# Two Helices on an ArsR-Family Regulator

The target is a transcriptional regulator of the ArsR family from Leptonema illini, possibly shown as a single domain. Such proteins typically bind DNA.

Target sequence: MFAFLEGLKSMGVPKTEEFNRQQNELAAMARALASPSRVAILEFIYDRDNCTCSEIVDRLPLAQATISRHLKELKENGLIEGRASGTSVLYSINRKKWDLCRARFERFFRR

The binder is a 79-residue miniprotein.

Starting design: MDDDDDDIEEIARKALKAALKLWKQVMKEAEELMSSSSSDNDDNNGGIIEMILQAEFAVAFAVFAYFLWRDKRRRKKKG

Two binder helices form the interface. On helix 1, Leu20 and Trp23 lie against target residues Ala34, Pro36 and Val39. Helix 2 supplies most of the rest. Its Phe57, Ala60 and Phe64 meet a largely nonpolar surface that includes Ala30, Leu33, Trp98 and Phe105. Further along, Tyr66, Phe67, Arg70 and Asp71 reach target residues Glu43, Tyr46, Asp47 and Arg95.

Every structure and binding verdict here is computed; nothing was measured, so real binding remains unknown. Each round alters the current baseline, and a variant predicted to bind better replaces it.

## Round 1: V59F/A60Y/F67D

Should V59F/A60Y/F67D be avoided?

Result: Yes, binding is predicted to drop, and the baseline stays. All three sites are on helix 2. Val59 touches the target's Ala34, Ala60 sits against Ala30 and Phe105, and Phe67 covers Glu43, Tyr46 and Trp98. The variant's placement is too uncertain to read new contacts. Asp67 would put a negative charge near the target's Glu43, a plausible cost, but the three effects can't be separated.

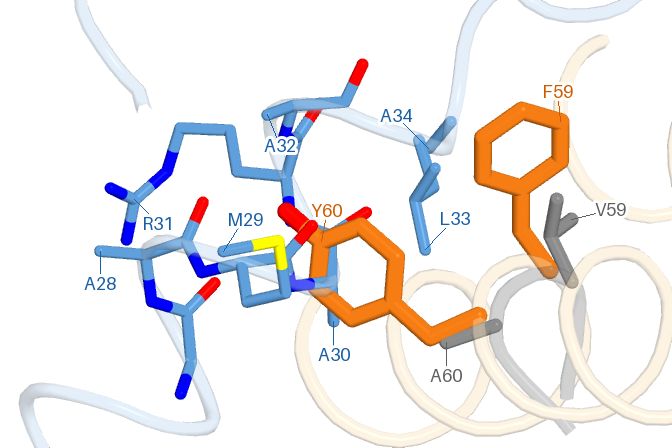
Close-up of V59F and A60Y laid onto the earlier design's pose, with old side chains gray, new ones orange and target residues, including Ala30 and Ala34, blue. Here and below, any dashes link polar atoms that lie close in one sampled model; the text counts only contacts that most of the models share.

## Round 2: E56D

I wonder if you could help me understand the effect of E56D on how well the binder recognises the target.

Result: Recognition is predicted to improve, and Asp56 joins the baseline. On helix 2, Glu56 rests against the target's Ala30, Arg31 and Ala34. Asp56 keeps those contacts and gains a salt bridge with Arg31, which may contribute. Small helix 1 contacts also appear, including Lys24 with Pro36.

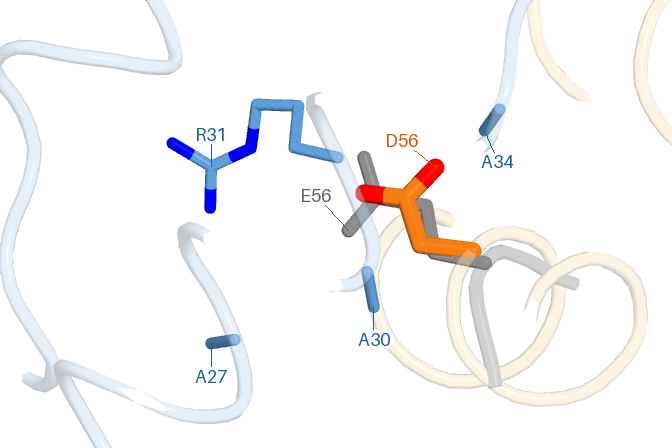
Close-up of E56D beside target residues Ala27, Ala30, Arg31 and Ala34.

## Round 3: M34L/D56L/D71K

Indicate whether M34L/D56L/D71K raises, lowers, or preserves binding to the target.

Result: It lowers predicted binding by a wide margin; the baseline is unchanged. Met34, on helix 1, touches the target's Phe4. On helix 2, Asp56 pairs with Arg31, and Asp71 pairs with Arg95 while hydrogen bonding to Tyr46. The model doesn't settle on a pose for the variant. Losing two negative charges that face arginines is a likely problem, with Lys71 even placing like charge near Arg95.

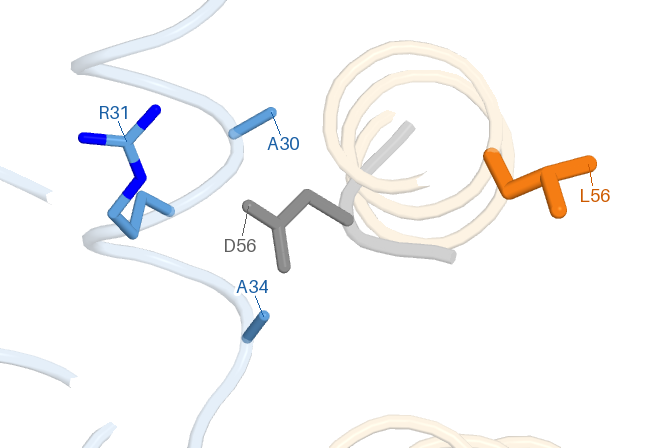
Close-up of D56L laid onto the earlier design's pose, beside target residues Ala30, Arg31 and Ala34.

## Round 4: D56E/K78R

Does D56E/K78R weaken binding?

Result: Yes, the prediction is weaker, so Asp56 and Lys78 remain. Glu56 retains every contact Asp56 had, including the salt bridge with the target's Arg31. Position 78, late in helix 2, has no steady target contact with either residue. A few peripheral contacts to the target's first residues disappear, but the contacts don't clearly explain the drop.

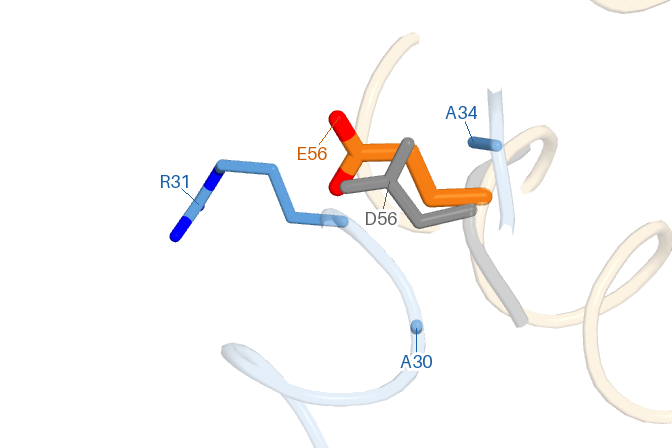
Close-up of D56E beside target residues Ala30, Arg31 and Ala34.

## Round 5: K24M/D56E/D71F

Is the K24M/D56E/D71F variant a stronger or weaker binder than the baseline?

Result: Much weaker, by prediction, and nothing is carried forward. Lys24 on helix 1 touches the target's Pro36, while Asp56 and Asp71 on helix 2 pair with Arg31 and Arg95. The variant's contacts can't be read reliably. Phe71 cannot supply the negative charge that faces Arg95, a probable part of the loss.

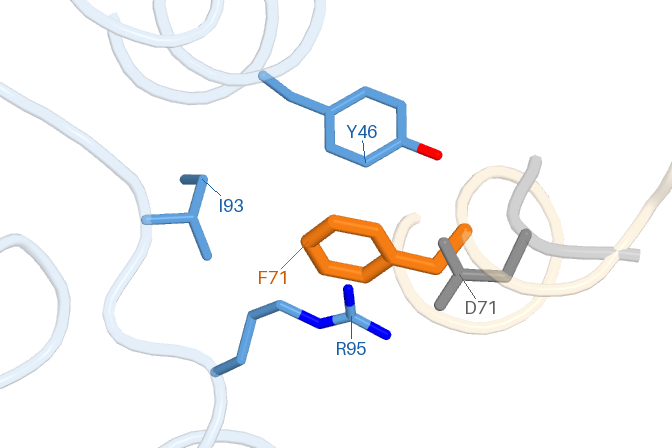
Close-up of D71F beside target residues Tyr46, Ile93 and Arg95.

## Round 6: L20M/F57G

What's the binding verdict on L20M/F57G?

Result: Unfavorable: much weaker predicted binding, with the baseline kept. Leu20 on helix 1 lies on the target's Pro36 and Val39. Phe57 on helix 2 fills a nonpolar area lined by Leu26, Ala27, Ala30, Phe105, Phe108 and Phe109. No trustworthy pose emerges for the variant. Glycine has no side chain to cover that area, which probably hurts, though L20M may also matter.

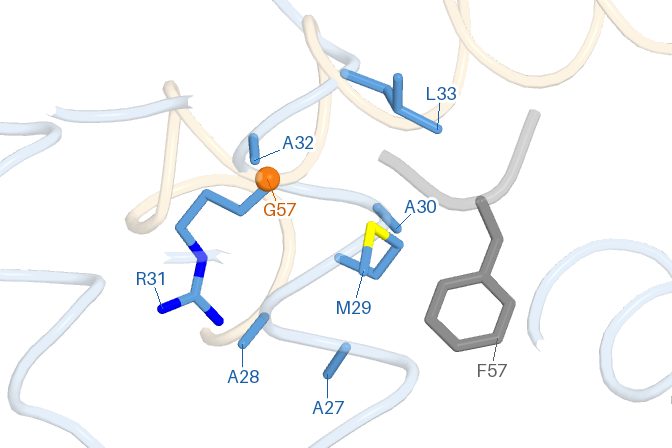
Close-up of F57G laid onto the earlier design's pose, beside target residues including Ala27, Ala30 and Leu33.

## Round 7: A60L/F64M/L68D

Should A60L/F64M/L68D be avoided?

Result: Yes, predicted binding falls, and the baseline holds. On helix 2, Ala60 meets the target's Ala30 and Phe105. Phe64 spans Leu33, Trp98, Cys101, Arg102 and Phe105, while Leu68 only grazes Arg102. The variant's arrangement is unclear. F64M gives up an aromatic ring among aromatic neighbors, one possible cause among three changes.

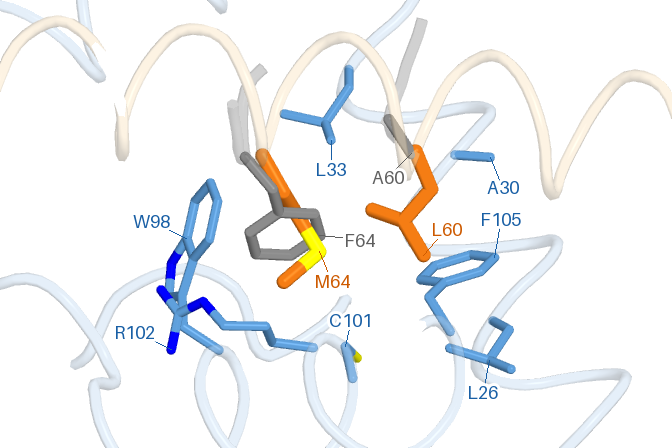
Close-up of A60L and F64M beside target residues including Ala30, Leu33, Trp98 and Phe105.

## Round 8: L20V/F64Y

I wonder if you could help me understand the effect of L20V/F64Y on how well the binder recognises the target.

Result: Recognition is predicted to suffer badly, so Leu20 and Phe64 stay. Leu20 covers the target's Pro36 and Val39 from helix 1; Phe64 sits among Leu33, Trp98, Cys101, Arg102 and Phe105 from helix 2. No new contacts can be assigned with confidence. Valine is smaller than leucine, and tyrosine adds a polar hydroxyl in a mostly nonpolar setting; either could contribute.

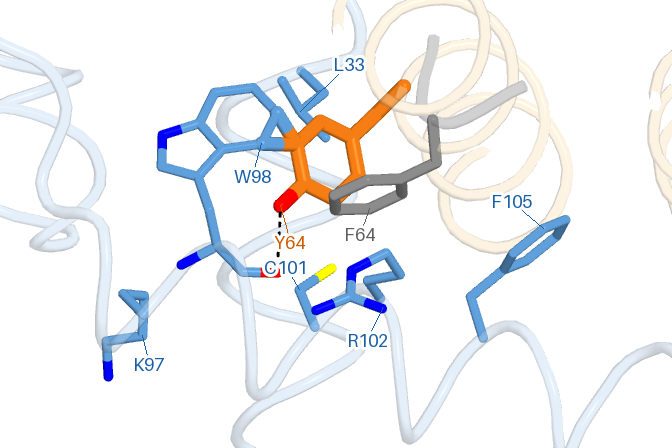
Close-up of F64Y beside target residues including Leu33, Trp98, Cys101 and Phe105.

## Round 9: K14R/L68S/K78R

Indicate whether K14R/L68S/K78R raises, lowers, or preserves binding to the target.

Result: It raises predicted binding by a large margin, and all three substitutions enter the baseline. Position 14 on helix 1 and position 78 on helix 2 lack steady target contacts before and after. Ser68, like Leu68, only brushes the target's Arg102. Some peripheral contacts are even lost, so the interface doesn't explain the gain, and no single substitution can claim it.

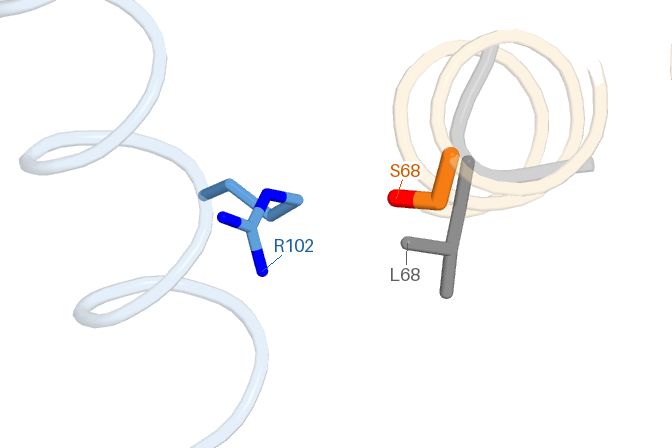
Close-up of L68S beside target residue Arg102.

## Round 10: D42P/E50Q

Does D42P/E50Q weaken binding?

Result: No, predicted binding looks unaffected, and the baseline is retained. Both positions, near the start of helix 2, lack steady contact with the target before and after. That fits the flat outcome.

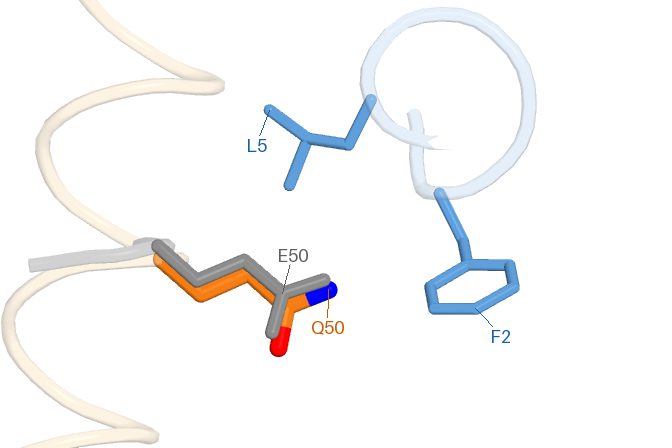
Close-up of E50Q beside target residues Phe2 and Leu5.

## Round 11: D43E/F64Y/F67L

Is the D43E/F64Y/F67L variant a stronger or weaker binder than the baseline?

Result: Much weaker, as modelled, and the baseline stands. Asp43 has no steady target contact. Phe64 and Phe67, however, both face the target's Trp98, and Phe67 also covers Glu43 and Tyr46. The variant has no dependable pose. Adding polarity at 64 and removing an aromatic ring at 67 are both plausible costs.

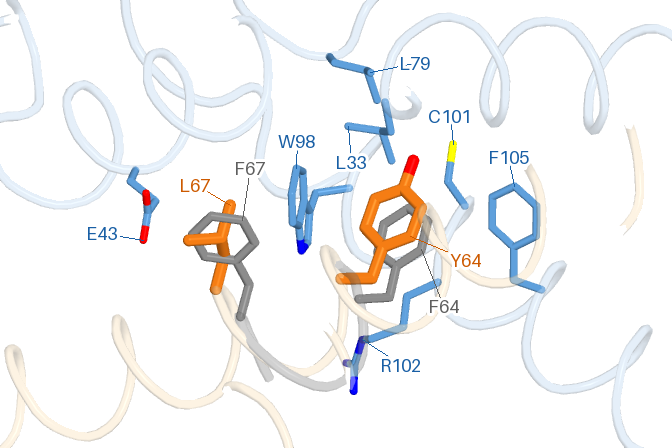
Close-up of F64Y and F67L beside target residues including Leu33, Glu43, Trp98 and Phe105.

## Round 12: E50Q

What's the binding verdict on E50Q?

Result: Indifferent: no real change is predicted, and Glu50 remains in the baseline. This helix 2 residue has no steady target contact as either Glu or Gln. Removing its charge alone therefore seems to matter little in this background.

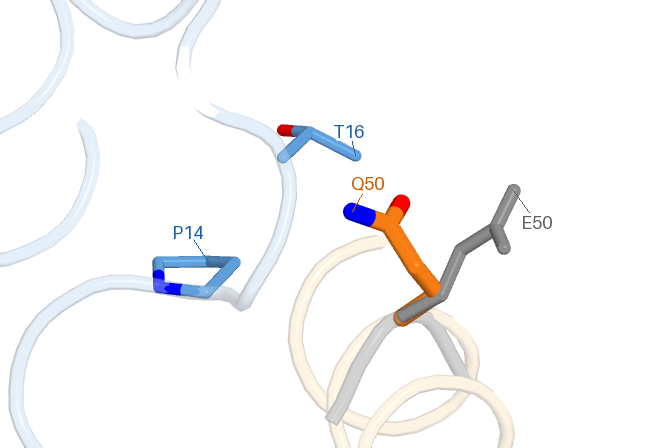
Close-up of E50Q beside target residues Pro14 and Thr16.

## Round 13: W23H/F61K

Should W23H/F61K be avoided?

Result: No, it is predicted to boost binding, and both substitutions join the baseline. On helix 1, His23 keeps Trp23's contact with the target's Ala34 but loses Pro36. On helix 2, Lys61 still touches Phe109, as Phe61 did. Elsewhere, Leu20 reaches Ser35 and Arg74 forms a salt bridge with Asp47, while Arg70 loses its packing against Tyr46. With gains and losses mixed, the cause stays open.

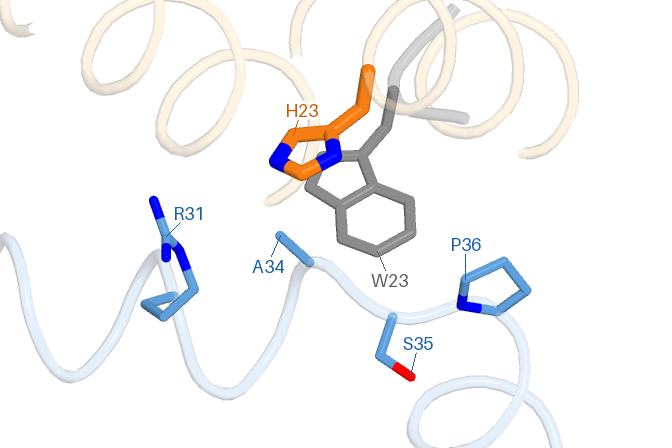
Close-up of W23H beside target residues Arg31, Ala34, Ser35 and Pro36.

## Round 14: A60S

I wonder if you could help me understand the effect of A60S on how well the binder recognises the target.

Result: Recognition is predicted to suffer, so Ala60 stays. Ser60 touches the same target residues, Ala30 and Phe105, from helix 2. Since this is a lone substitution, the loss belongs to it. The likely reason is the added polar hydroxyl against nonpolar neighbors.

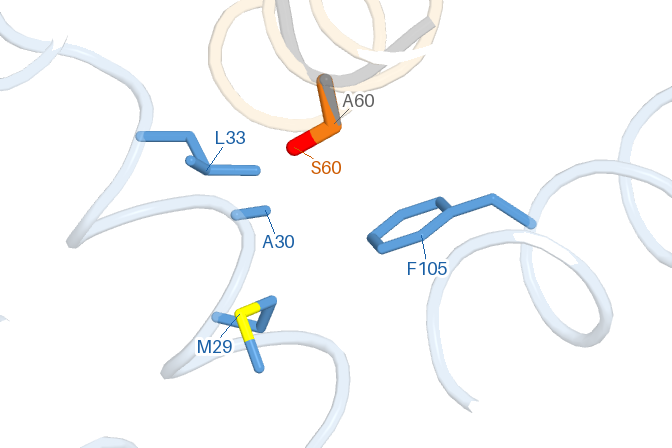
Close-up of A60S beside target residues Met29, Ala30, Leu33 and Phe105.

## Round 15: L20A/E50Y/D56N

Indicate whether L20A/E50Y/D56N raises, lowers, or preserves binding to the target.

Result: It lowers predicted binding sharply, and the baseline is kept. On helix 1, Ala20 loses Leu20's contacts with the target's Ser35, Pro36 and Val39. On helix 2, Tyr50 trades Glu50's contact with Phe4 for a faint one with Leu5, and Asn56 loses the salt bridge with Arg31. The shorter side chain at 20 and missing charge at 56 probably both cost something.

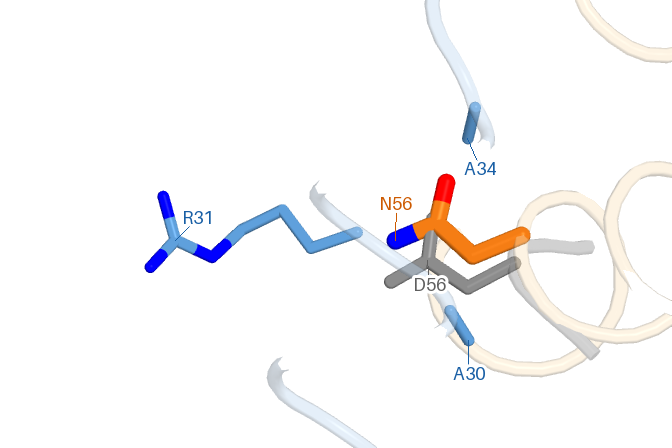
Close-up of D56N beside target residues Ala30, Arg31 and Ala34.

## Round 16: E50Y/I52R/F57W

Does E50Y/I52R/F57W weaken binding?

Result: Yes, the model predicts weaker binding, and the baseline remains. These positions are on helix 2. Tyr50 shifts from the target's Phe4 to Leu5, and Arg52 only skims Arg31, as Ile52 did. Trp57 keeps Leu26, Ala30 and the three phenylalanines at 105, 108 and 109, but loses Phe4, Leu8 and Ala27. The larger ring system may fit less well, though like charge near Arg31 could also contribute.

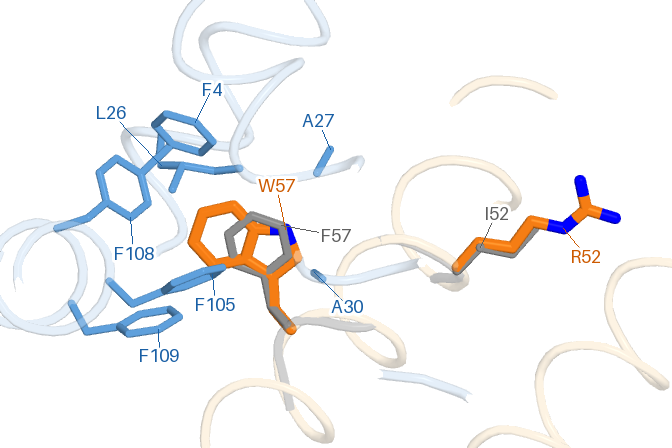
Close-up of I52R and F57W beside target residues including Phe4, Leu26, Ala30 and Phe108.

## Round 17: L53M/D56E/F64Q

Is the L53M/D56E/F64Q variant a stronger or weaker binder than the baseline?

Result: Much weaker, according to the prediction, so nothing carries forward. On helix 2, Met53 loses Leu53's contact with the target's Phe4. Glu56 keeps the salt bridge with Arg31 and regains Ala34. Gln64 drops Leu33 and Cys101, retaining Trp98, Arg102 and Phe105. Replacing an aromatic side chain with a polar one at 64 is a likely contributor.

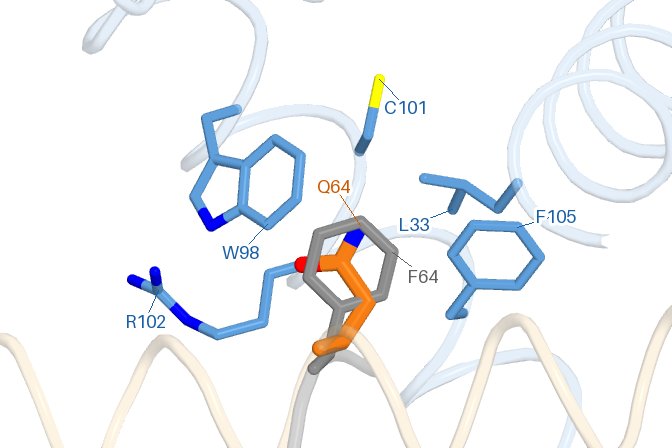
Close-up of F64Q beside target residues Leu33, Trp98, Cys101, Arg102 and Phe105.

## Round 18: E29K/D56E/W69I

What's the binding verdict on E29K/D56E/W69I?

Result: Favorable: stronger predicted binding, and all three substitutions enter the baseline. Position 29 on helix 1 and position 69 on helix 2 have no steady target contact before or after. Glu56 regains the target's Ala34 but no longer shows the salt bridge with Arg31. Arg70 and Asp71 both gain backbone hydrogen bonds to Tyr46, which may help, but the credit can't be divided.

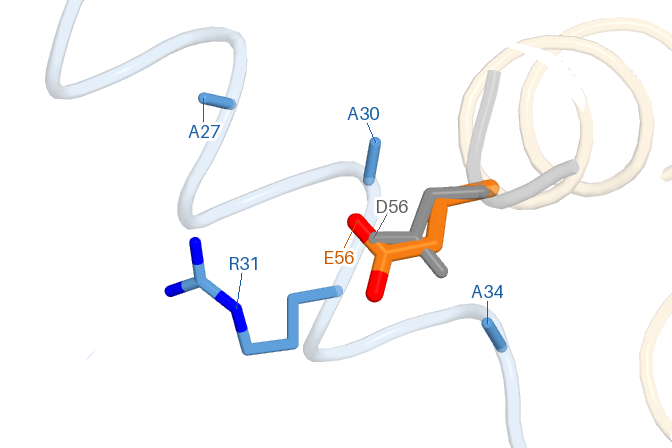
Close-up of D56E beside target residues Ala27, Ala30, Arg31 and Ala34.

## Round 19: R70K/R75E

Should R70K/R75E be avoided?

Result: Not necessarily; it's predicted to be neutral, and the baseline keeps both arginines. On helix 2, Lys70 loses the salt bridge with the target's Glu43 but keeps the one with Asp47, along with its packing and backbone hydrogen bond to Tyr46. Position 75 has no steady target contact either way. Preserving positive charge at 70 plausibly limits the effect.

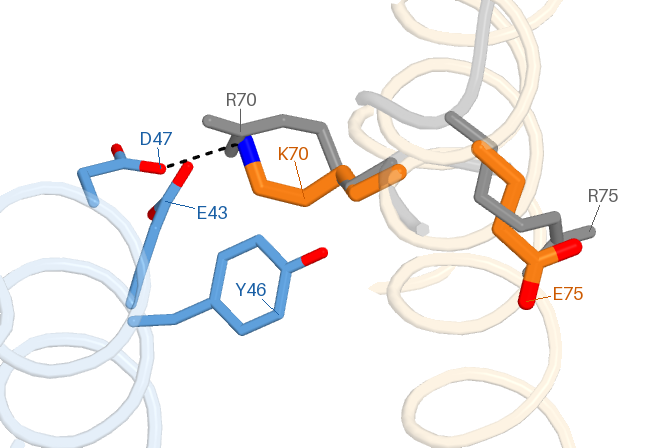
Close-up of R70K and R75E beside target residues Glu43, Tyr46 and Asp47.

## The best design

The best predicted design is the baseline from Round 18. Relative to the start, it carries K14R/W23H/E29K/F61K/L68S/W69I/K78R; position 56 is Glu again. Its predicted binding is far stronger than the starting design's.

Final design: MDDDDDDIEEIARRALKAALKLHKQVMKKAEELMSSSSSDNDDNNGGIIEMILQAEFAVAKAVFAYFSIRDKRRRKKRG

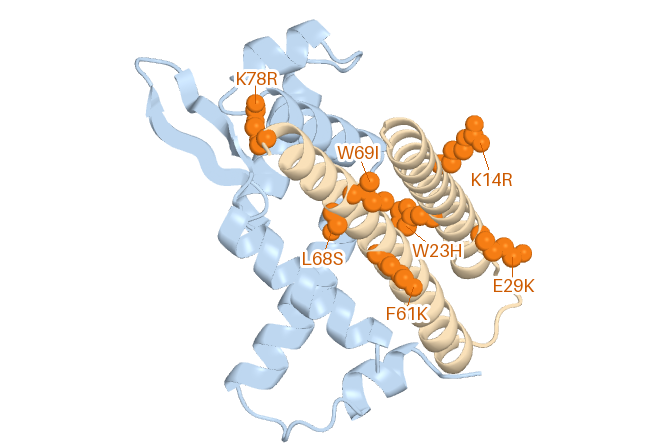
The whole final complex, with the target pale blue, the binder pale orange and the side chains that differ from the start shown as orange spheres.

## What this target wants from a binder

The predictions favor a nonpolar core on helix 2. Phe57, Phe64 and Phe67 cover the target's nonpolar and aromatic residues, and every set that replaces one of them is predicted to be weaker. Those sets contain other changes, so the individual costs remain uncertain. Ala60 has the clearest evidence: serine alone weakens the prediction, and sets with leucine or tyrosine there also fare worse. A small, nonpolar side chain is the safest choice. On helix 1, leucine is favored at position 20, where sets with alanine, valine or methionine all do much worse.

Charge matters around this core. An acidic residue suits position 56 near the target's Arg31, but the choice between Asp and Glu depends on the background, and a salt bridge isn't always present. Asp71 faces Arg95 and bonds to Tyr46; sets that replace it with lysine or phenylalanine do much worse. At position 70, a positive charge suits the target's Asp47, and lysine looks about as good as arginine.

Not every contact needs a large nonpolar side chain: His23 and Lys61 belong to a set predicted to improve binding. Positions without steady target contact can still belong to winning sets, so contacts alone are an incomplete guide. The main things to avoid are polar or undersized replacements in the core, added bulk at 60, and loss of negative charge at 56 or 71.